Target, a DUF4254 domain-containing protein from Actinoplanes: MVRQANTNVLEAAWRDRAGFCGVEVLDQPAGSIDLAQRAHLRAVAVRIKIAHDLLVAFADEYAPFPGELVAAQTRELVAVRILLQRYGAGDPGTGVEPRLVTEAETRHDFERLRARGRASRSAALRVVAETLREMVEFLEPVLPGLTAPDVRNVYLQLCVTSLRQLRVVQAWSARR

Starting nanobody (VHH), numbered sequentially rather than by an antibody scheme: EVQLVESGGGLVQAGGSLRLSCVASGITVSTHSLAWYRQPPGNERDWVATILRSGTVYADSVKGRFTVSRDNAKNTLYLQMNSLEPEDTATYYCWDWRRDIWGQGTLVTVSS

The predicted pose of the binder on its target:
């Protein structure tokens, strides 16, 4: 029958190391991305930052918690930030509004999600799972039109690692 | 009601091939993202492949040897496994990540 012998976090971190390793996914050549794709890439960085900060906060509050996922989110954020620099996409371009609004929105989203997770460890795990699902749902629609090989590879790997992390979180949710 | 049923497992010699099937009901495999996982004896489930609408990503350990395909008429996802090695011995599962639904699994044993 099913056994419950080990800490899924350690095994997931071990296996995740084999699947996504930050800057190595950038070995693909650069290409071209349009203004919509640049904006999308910025939004990906924001989503990763929120997920990272939620994991840090919940890991501090609810030990034990799948805190090994913090390292995974850090590697993802580094990779996306390198792409933003490579494509000059950290700058919103001509006519785009000030970055202050973006930071305020990010803080609001983080605080809202953290507040939902403060009810219990189970609620925190559900919030993390939601951010991981939403990442894949955010990435998948733009993949067909994304021809820049380095950006496309990072997006594909983000989908893979997000789903692998989701599996870890769901296994933690099944534990009492 | 979503249901996933794997089949096609069995005993095979190293270097051999098998094709696994994951028959779906309640979802459409042609437009649905799924994953293949495997569980070696005495170990946790290990990632094999992620099947996205726009492409498939494979674990390094199986890349070049395993291939995913779809049969839309049969609403079935296939995993073609070539050049099998003893370390490929595992129970293989398909997973609907959106609904957190797994099949019952199909056992593959690769003998040396």
């Amino acid at each position: 029958m099913v056994r419950q012998a080990n800490t899924n976090v350690l095994e997931a971190a071990w296996r995740d190391r084999a699947g996504f390793c930050g800057v190595e996914v950038l070995d693909q050549p650069a290409g071209s991305i349009d203004l919509a794709q640049r904006a999308h890439l910025r939004a990906v960085a924001v989503r990763i930052k929120i997920a990272h900060d939620l994991l840090v906060a919940f890991a501090d509050e609810y030990a034990p918690f799948p805190g090994e996922l913090v390292a995974a989110q850090t590697r993802e954020l580094v990779a996306v930030r390198i792409l933003l620099q490579r494509y000059g996409a950290g700058d919103p371009g001509t006519g785009v509004e000030p970055r202050l609004v973006t930071e305020a929105e990010t803080r609001h989203d983080f605080e809202r999600l953290r507040a939902r997770g403060r009810a219990s460890r189970s609620a925190a795990l559900r919030v993390v799972a939601e951010t991981l699902r939403e990442m894949v749902e955010f990435l998948e629609p733009v993949l067909p039109g994304l021809t820049a090989p380095d950006v496309r590879n990072v997006y594909l790997q983000l989908c893979v690692t997000s789903l692998r992390q989701l599996r870890v979180v769901q296994a933690w949710s099944a534990r009492r | 009601e979503v249901q996933l049923v794997e089949s096609g497992g069995g005993l095979v010699q190293a270097g051999g091939s098998l094709r696994l099937s994951c028959v779906a009901s309640g979802i459409t495999v042609s437009t649905h993202s799924l994953a293949w996982y495997r569980q070696p004896p005495g170990n946790e489930r290990d990632w094999v492949a992620t099947i996205l609408r726009s492409g498939t990503v494979y674990a390094d350990s199986v890349k070049g040897r395993f291939t995913v395909s779809r049969d839309n008429a049969k609403n079935t996802l296939y995993l073609q496994m070539n050049s099998l090695e003893p370390e490929d011995t595992a129970t293989y599962y398909c997973w609907d990540w959106r609904r957190d639904i797994w099949g019952q699994g199909t056992l593959v044993t690769v003998s040396s």

All structures and binding changes described here were computational predictions, not laboratory measurements.

## Variant 1: T50N/R53D/S54D

Three swaps were made in the binder's CDR2, where Thr50 grazed target Val160 and Leu163, and Arg53 and Ser54 formed backbone hydrogen bonds with target Glu140 and Arg152, respectively. The variant was predicted to bind far more weakly than the starting design, which remained the current lead. It could not be placed reliably on the target. Repulsion between the new Asp53 and target Glu140 may have contributed, but no swap was isolated.

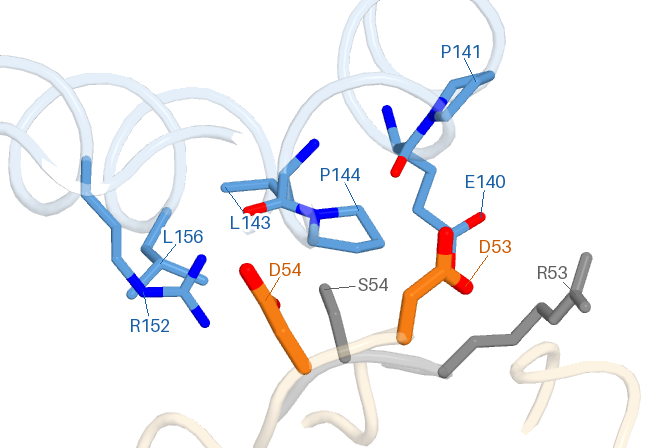
S54D and R53D overlaid on the earlier pose near target Glu140 and Arg152, with old side chains gray, new ones orange and target residues blue. Dashes in these pictures mark polar contacts in a single prediction; the text follows the consensus of the predictions, so the two can differ.

## Variant 2: L52Y/W97E/R98I

In CDR2, Leu52 rested against target Cys159. In CDR3, Trp97 lay across target Arg133, Val136 and Leu163, and Arg98 formed a salt bridge with target Glu137. Replacing all three made predicted binding much weaker. No dependable pose emerged, plausibly because a large aromatic surface and a charge pair were removed together.

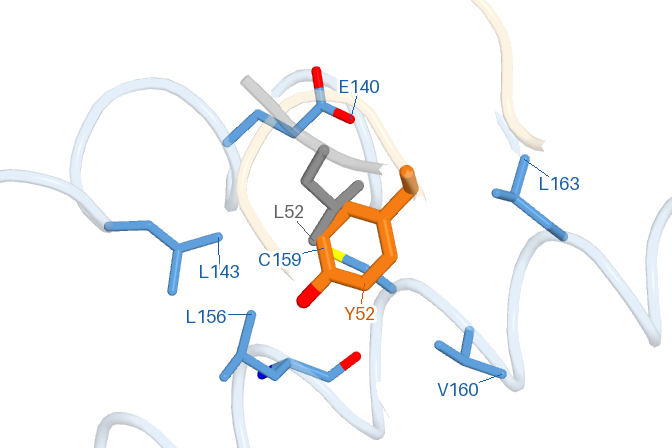
L52Y among target Glu140, Leu156, Cys159 and Leu163.

## Variant 3: S54E

This swap replaced CDR2 Ser54, which had a backbone hydrogen bond with target Arg152. The variant was predicted to bind more tightly and became the current lead. Glu54 kept that bond, added a salt bridge to the same arginine and packed against target Leu143 and Pro144. Its longer side chain probably suited a site with nonpolar surface beside a positive charge.

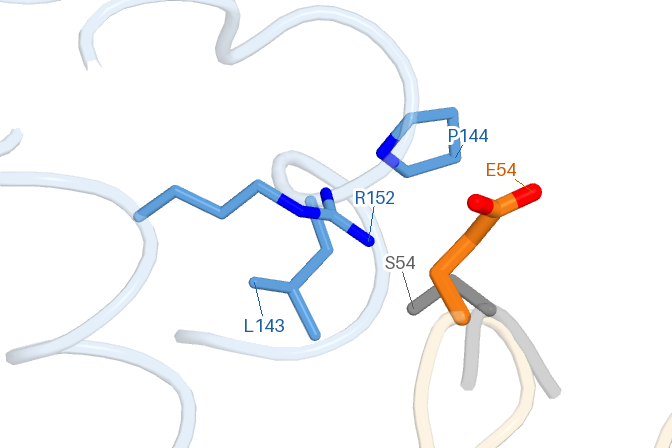
S54E with target Leu143, Pro144 and Arg152.

## Variant 4: D100N

CDR3 Asp100, which lay against target Gln170, was exchanged for its neutral amide. Modelled binding was weaker than for the current lead. Asn100 still touched Gln170, so the contacts did not explain the loss.

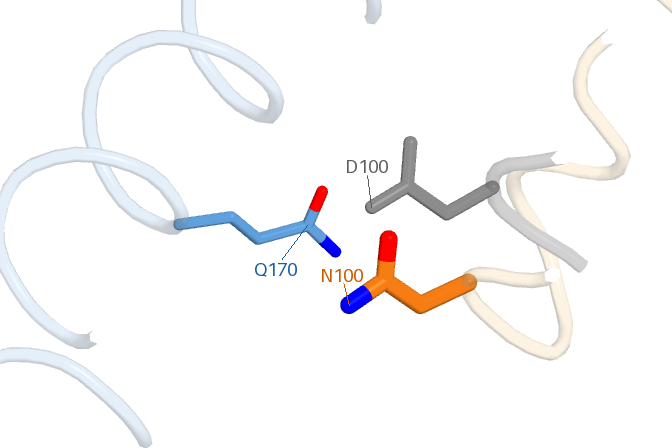
D100N beside target Gln170.

## Variant 5: S33D/L52P/W97L

Each CDR received one swap. Binder Ser33 had hydrogen-bonded to target Glu140, Leu52 had touched target Glu140 and Cys159, and Trp97 had covered target Arg133, Val136, Glu137 and Leu163. The combination was predicted to bind far more weakly, and its placement was uncertain. An acid facing Glu140, a proline constraining CDR2 and a smaller side chain at position 97 were all possible causes.

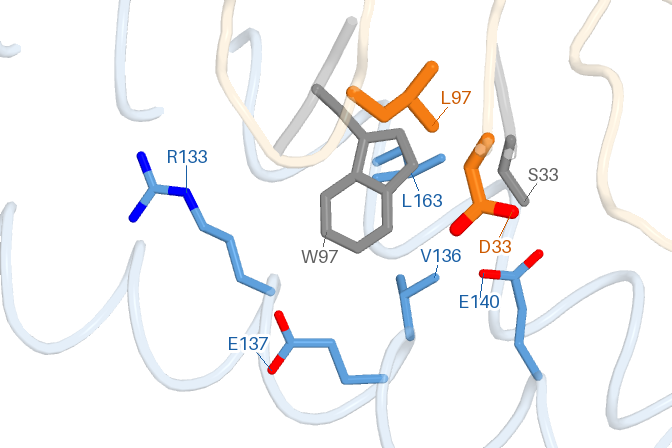
W97L and S33D superimposed on the earlier pose, with target Arg133, Val136, Glu140 and Leu163.

## Variant 6: T50V

Thr50 in CDR2, which contacted target Val160, became the similarly shaped but nonpolar valine. The prediction was for weaker binding, and the current lead was kept. Val50 reached both Val160 and Leu163 on the target, while binder Asp46 gained a salt bridge to target Arg164 and binder Val57 met target Leu156. However, binder Glu54 lost its backbone hydrogen bond with target Arg152, and binder Arg98 lost its packing against target Glu137. These losses may have outweighed the gains in this background.

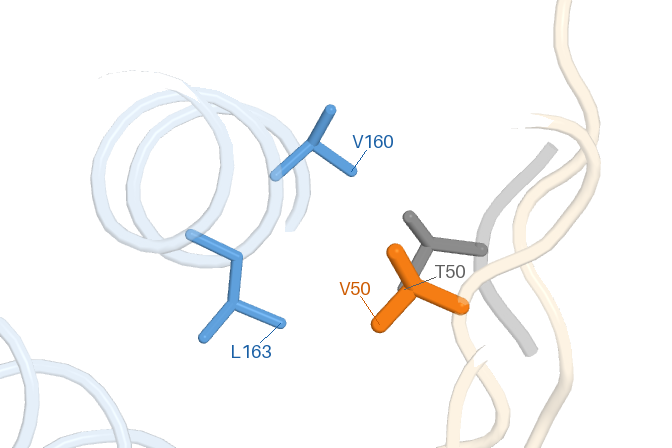
T50V facing target Val160 and Leu163.

## Variant 7: S33D/W97E/R98Y

These swaps replaced CDR1 Ser33, hydrogen-bonded to target Glu140, and two CDR3 residues: Trp97, which spanned target Arg133, Val136, Glu137 and Leu163, and Arg98, paired with target Glu137. Predicted binding fell sharply, and no credible complex was obtained. Adding two acids and removing a base near two target glutamates probably made the charges incompatible, compounding the loss of the tryptophan ring.

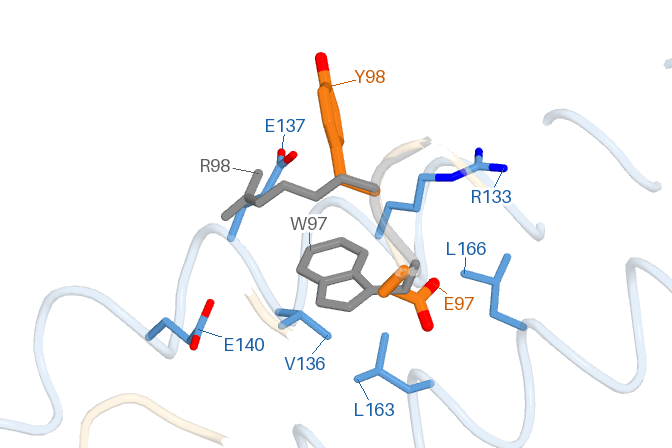
W97E and R98Y laid onto the earlier pose near target Arg133, Glu137, Glu140 and Leu163.

## Variant 8: H32N

His32 in CDR1 had no persistent contact with the target. With asparagine there, the nanobody was predicted to bind about as tightly as before, and the current lead stood. Asn32 also made no lasting contact, consistent with a position that contributed little directly.

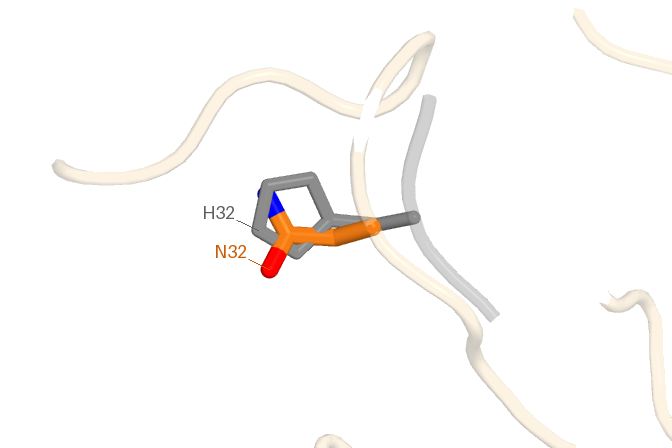
H32N, with no target residue close enough to be drawn.

## Variant 9: D100K

This swap reversed the charge of CDR3 Asp100, which packed against target Gln170. The variant was expected to bind much more weakly. Without a trustworthy pose, new contacts could not be assigned. Lysine may have been too long for the site or been repelled by nearby target Arg133.

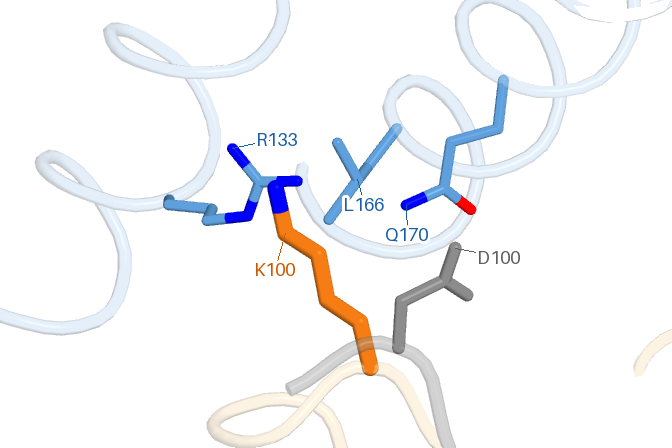
D100K overlaid on the earlier pose, with target Arg133, Leu166 and Gln170.

## Variant 10: E54T

Threonine replaced CDR2 Glu54, which touched target Leu143 and Pro144 and held target Arg152 through a salt bridge and a backbone hydrogen bond. This variant was predicted to bind more weakly. Thr54 preserved the nonpolar contacts but neither link to Arg152, and binder Leu52 lost contact with target Glu140. The missing polar links were a likely cause.

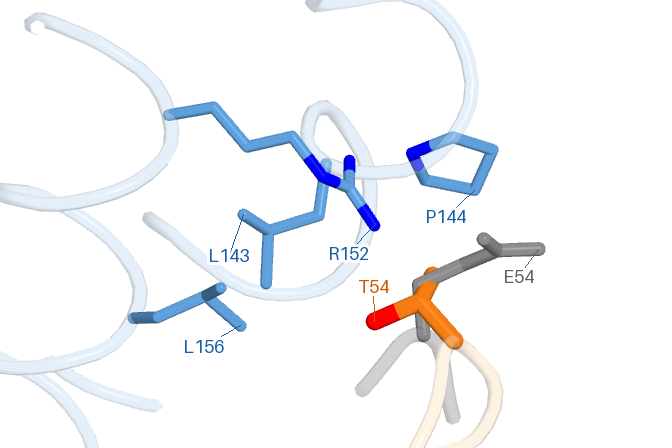
E54T near target Leu143, Pro144, Arg152 and Leu156.

## Variant 11: T50V/G55A/D100N

Before these swaps, CDR2 Thr50 contacted target Val160, CDR2 Gly55 brushed target Arg152 and Leu156, and CDR3 Asp100 lay against target Gln170. Together they gave tighter predicted binding, and all three joined Glu54 in the current lead.

Val50 packed against target Val160 and Leu163, while Ala55 and Asn100 kept their predecessors' contacts. Binder Asp46 again paired with target Arg164, and binder Val57 met target Leu156. Binder Glu54 lost its contact with target Leu143 and its backbone hydrogen bond with target Arg152. Because T50V and D100N had each been unfavorable alone, their effects appeared to depend on context. Alanine may have stiffened CDR2, but G55A was never tested separately.

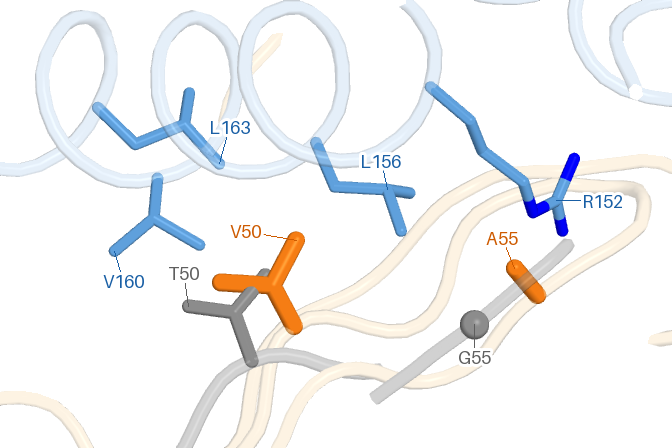
T50V and G55A with target Arg152, Leu156, Val160 and Leu163.

## Variant 12: N100D

CDR3 Asn100, resting against target Gln170, was returned to aspartate. Computed binding was essentially unchanged, so the current lead kept asparagine. Asp100 hydrogen-bonded to Gln170, and binder Trp97 gained a backbone hydrogen bond with target Arg133. The extra bonds brought no evident benefit, and the earlier preference for aspartate did not carry over to this background.

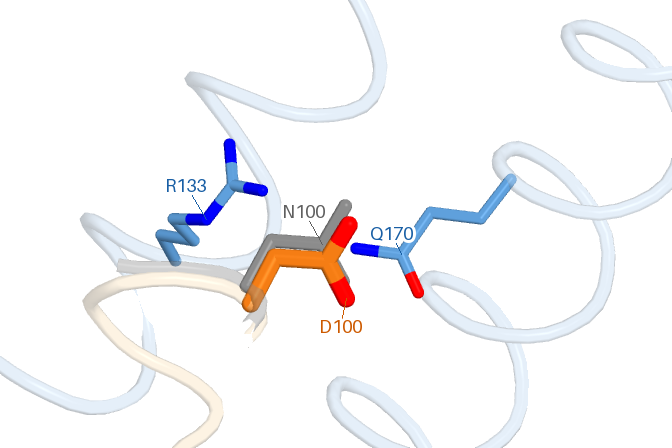
N100D near target Arg133 and Gln170.

## Variant 13: W97D

Aspartate replaced CDR3 Trp97, which covered target Arg133, Val136, Glu137 and Leu163. With this one swap, the nanobody was predicted to bind far more weakly. No reliable arrangement of the two proteins was found. A short acid presumably could not cover the nonpolar patch and sat poorly beside Glu137, in line with the losses in every combination that had removed Trp97.

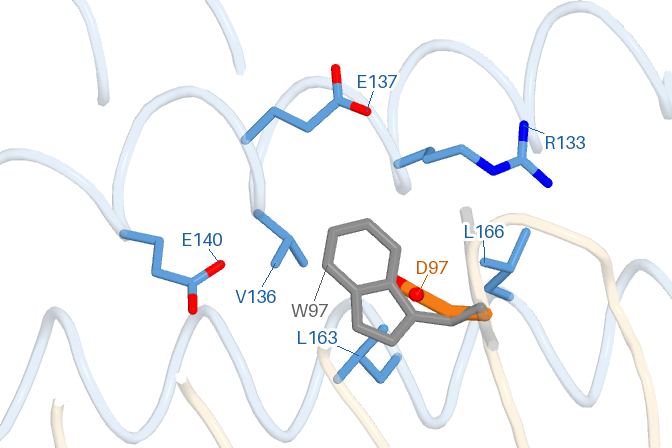
W97D superimposed on the earlier pose among target Arg133, Val136, Glu137 and Leu163.

## Variant 14: R98N

In the current lead, CDR3 Arg98 packed against target Glu137 and formed salt bridges with both it and target Glu140. Much weaker binding was predicted after the swap to asparagine. Asn98 only skimmed target Arg133 and Glu137, suggesting that the site needed arginine's reach, its positive charge or both.

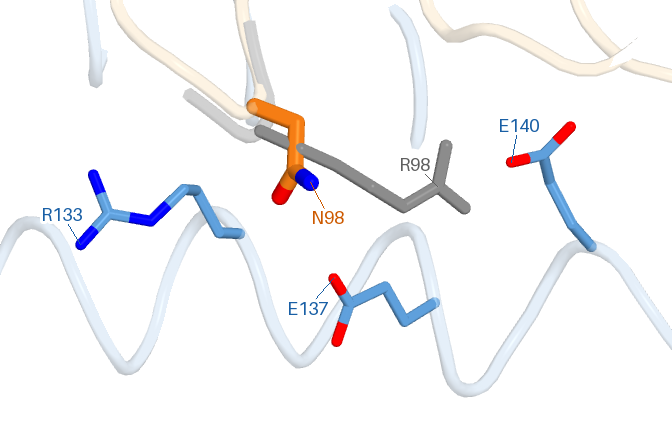
R98N with target Arg133, Glu137 and Glu140.

## Variant 15: S33K

Lysine replaced CDR1 Ser33, a hydrogen-bond partner of target Glu140. The variant was predicted to bind far more weakly. Lys33 nevertheless packed against Glu140 and formed a salt bridge with it, so the contacts alone did not account for the result. A long side chain may have crowded a glutamate already engaged by binder Arg53 and Arg98.

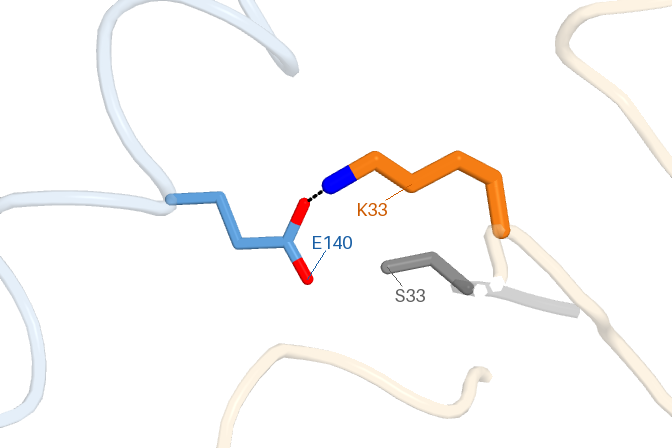
S33K beside target Glu140.

## Variant 16: V50A

CDR2 Val50, seated against target Val160 and Leu163, was shortened to alanine. Modelled binding weakened greatly. Ala50 made no stable target contact, and target Glu140 lost both its packing with binder Leu52 and its backbone hydrogen bond with binder Arg53. The bulk of a branched side chain probably helped seat the rest of the loop.

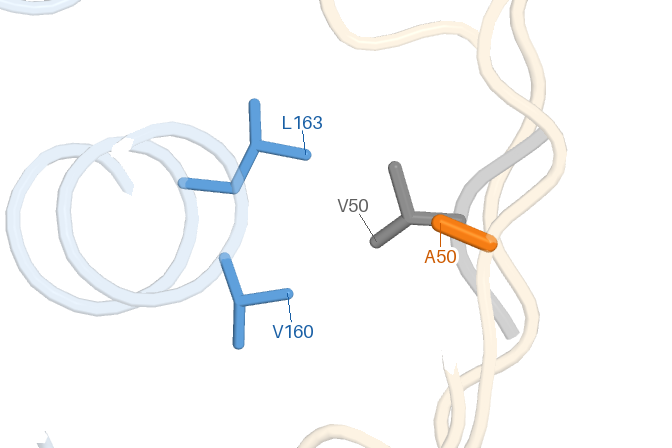
V50A facing target Val160 and Leu163.

## Variant 17: H32N/L34M/E54S

Neither His32 nor Leu34 in CDR1 touched the target consistently, whereas CDR2 Glu54 contacted target Pro144 and formed a salt bridge with target Arg152. The triple swap was predicted to bind more tightly and became the current lead.

Asn32 and Met34 remained without steady contacts, and Ser54 kept the Pro144 contact but not the salt bridge. In the binder's framework, Arg45 exchanged a close like-charge approach to target Arg167 for a backbone hydrogen bond with it. An indirect adjustment of the nanobody's shape or seating may have offset the lost charge pair. H32N alone had been neutral in an earlier lead, and no single swap could be credited.

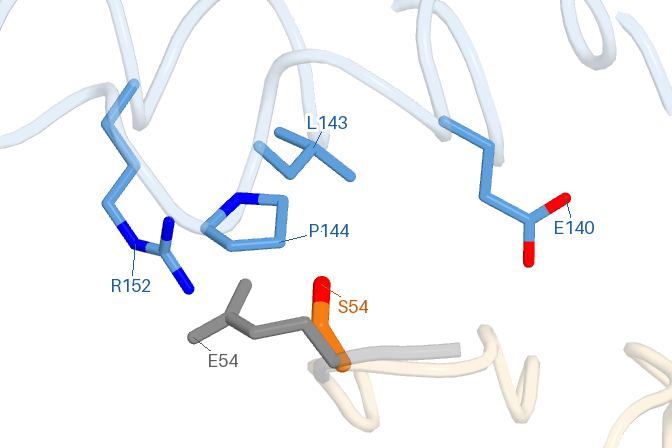
E54S near target Glu140, Leu143, Pro144 and Arg152.

## Variant 18: S33Y/R53E/S54R

CDR1 Ser33 hydrogen-bonded to target Glu140, CDR2 Arg53 held the same residue through a backbone hydrogen bond and a salt bridge, and CDR2 Ser54 touched target Pro144. Swapping all three left predicted binding far weaker, and the current lead was retained. The pose was too uncertain to interpret. Plausible causes included tyrosine's bulk and two like-charge pairings, Glu53 with target Glu140 and Arg54 with target Arg152.

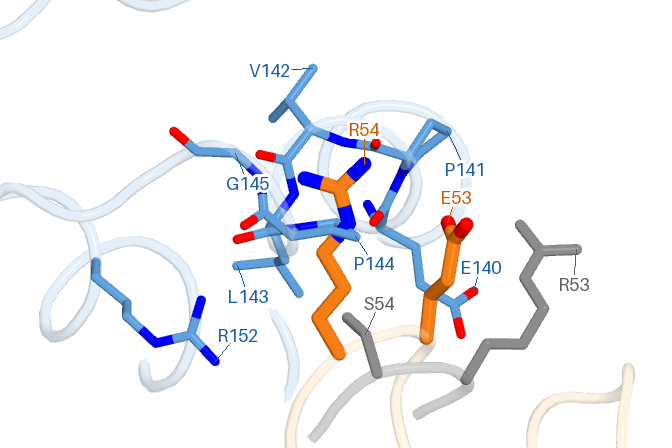
S54R and R53E laid onto the earlier pose, with target Glu140, Pro144 and Arg152.

## Final design and target preferences

The best design overall was variant 17: EVQLVESGGGLVQAGGSLRLSCVASGITVSTNSMAWYRQPPGNERDWVAVILRSATVYADSVKGRFTVSRDNAKNTLYLQMNSLEPEDTATYYCWDWRRNIWGQGTLVTVSS

It differed from the start by H32N/L34M/T50V/G55A/D100N, position 54 having returned to serine. It was predicted to bind far more tightly than the starting nanobody, through a confidently modelled interface on the target's helices.

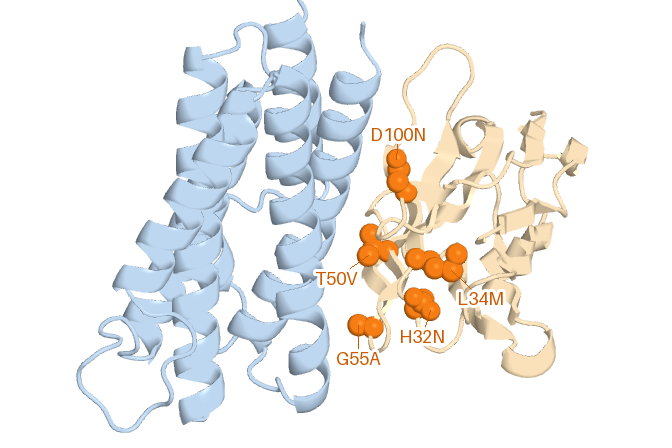
The final complex, with the target pale blue, the binder pale orange and side chains that differ from the start shown as orange spheres.

The predictions favored nonpolar packing bordered by complementary charges. The clearest preferences in the binder were a large aromatic residue at 97 over target Arg133, Val136, Leu163 and Leu166, a long positive side chain at 98 for target Glu137 and Glu140, and a small hydrogen-bonding residue at 33. Position 50 called for a compact branched side chain against target Val160 and Leu163, although valine displaced threonine only in combination with other swaps.

Binder Leu52 and Arg53 also engaged target Glu140 but were never changed alone. Unvaried binder residues supplied much of the remaining interface: Trp47 and Val57 covered target Val160, Asp46 paired with target Arg164, and Tyr37, Glu44, Arg45, Trp95 and Trp102 surrounded target Arg167. Depending on the background, the predictions accepted serine or glutamate at binder position 54 and aspartate or asparagine at 100.

The predictions argued against replacing binder residues 50, 97 or 98 with much smaller side chains, and against lysine at 33 or 100. Acids at 33 or 53, facing target Glu140, also appeared best avoided, although that evidence came only from combined swaps.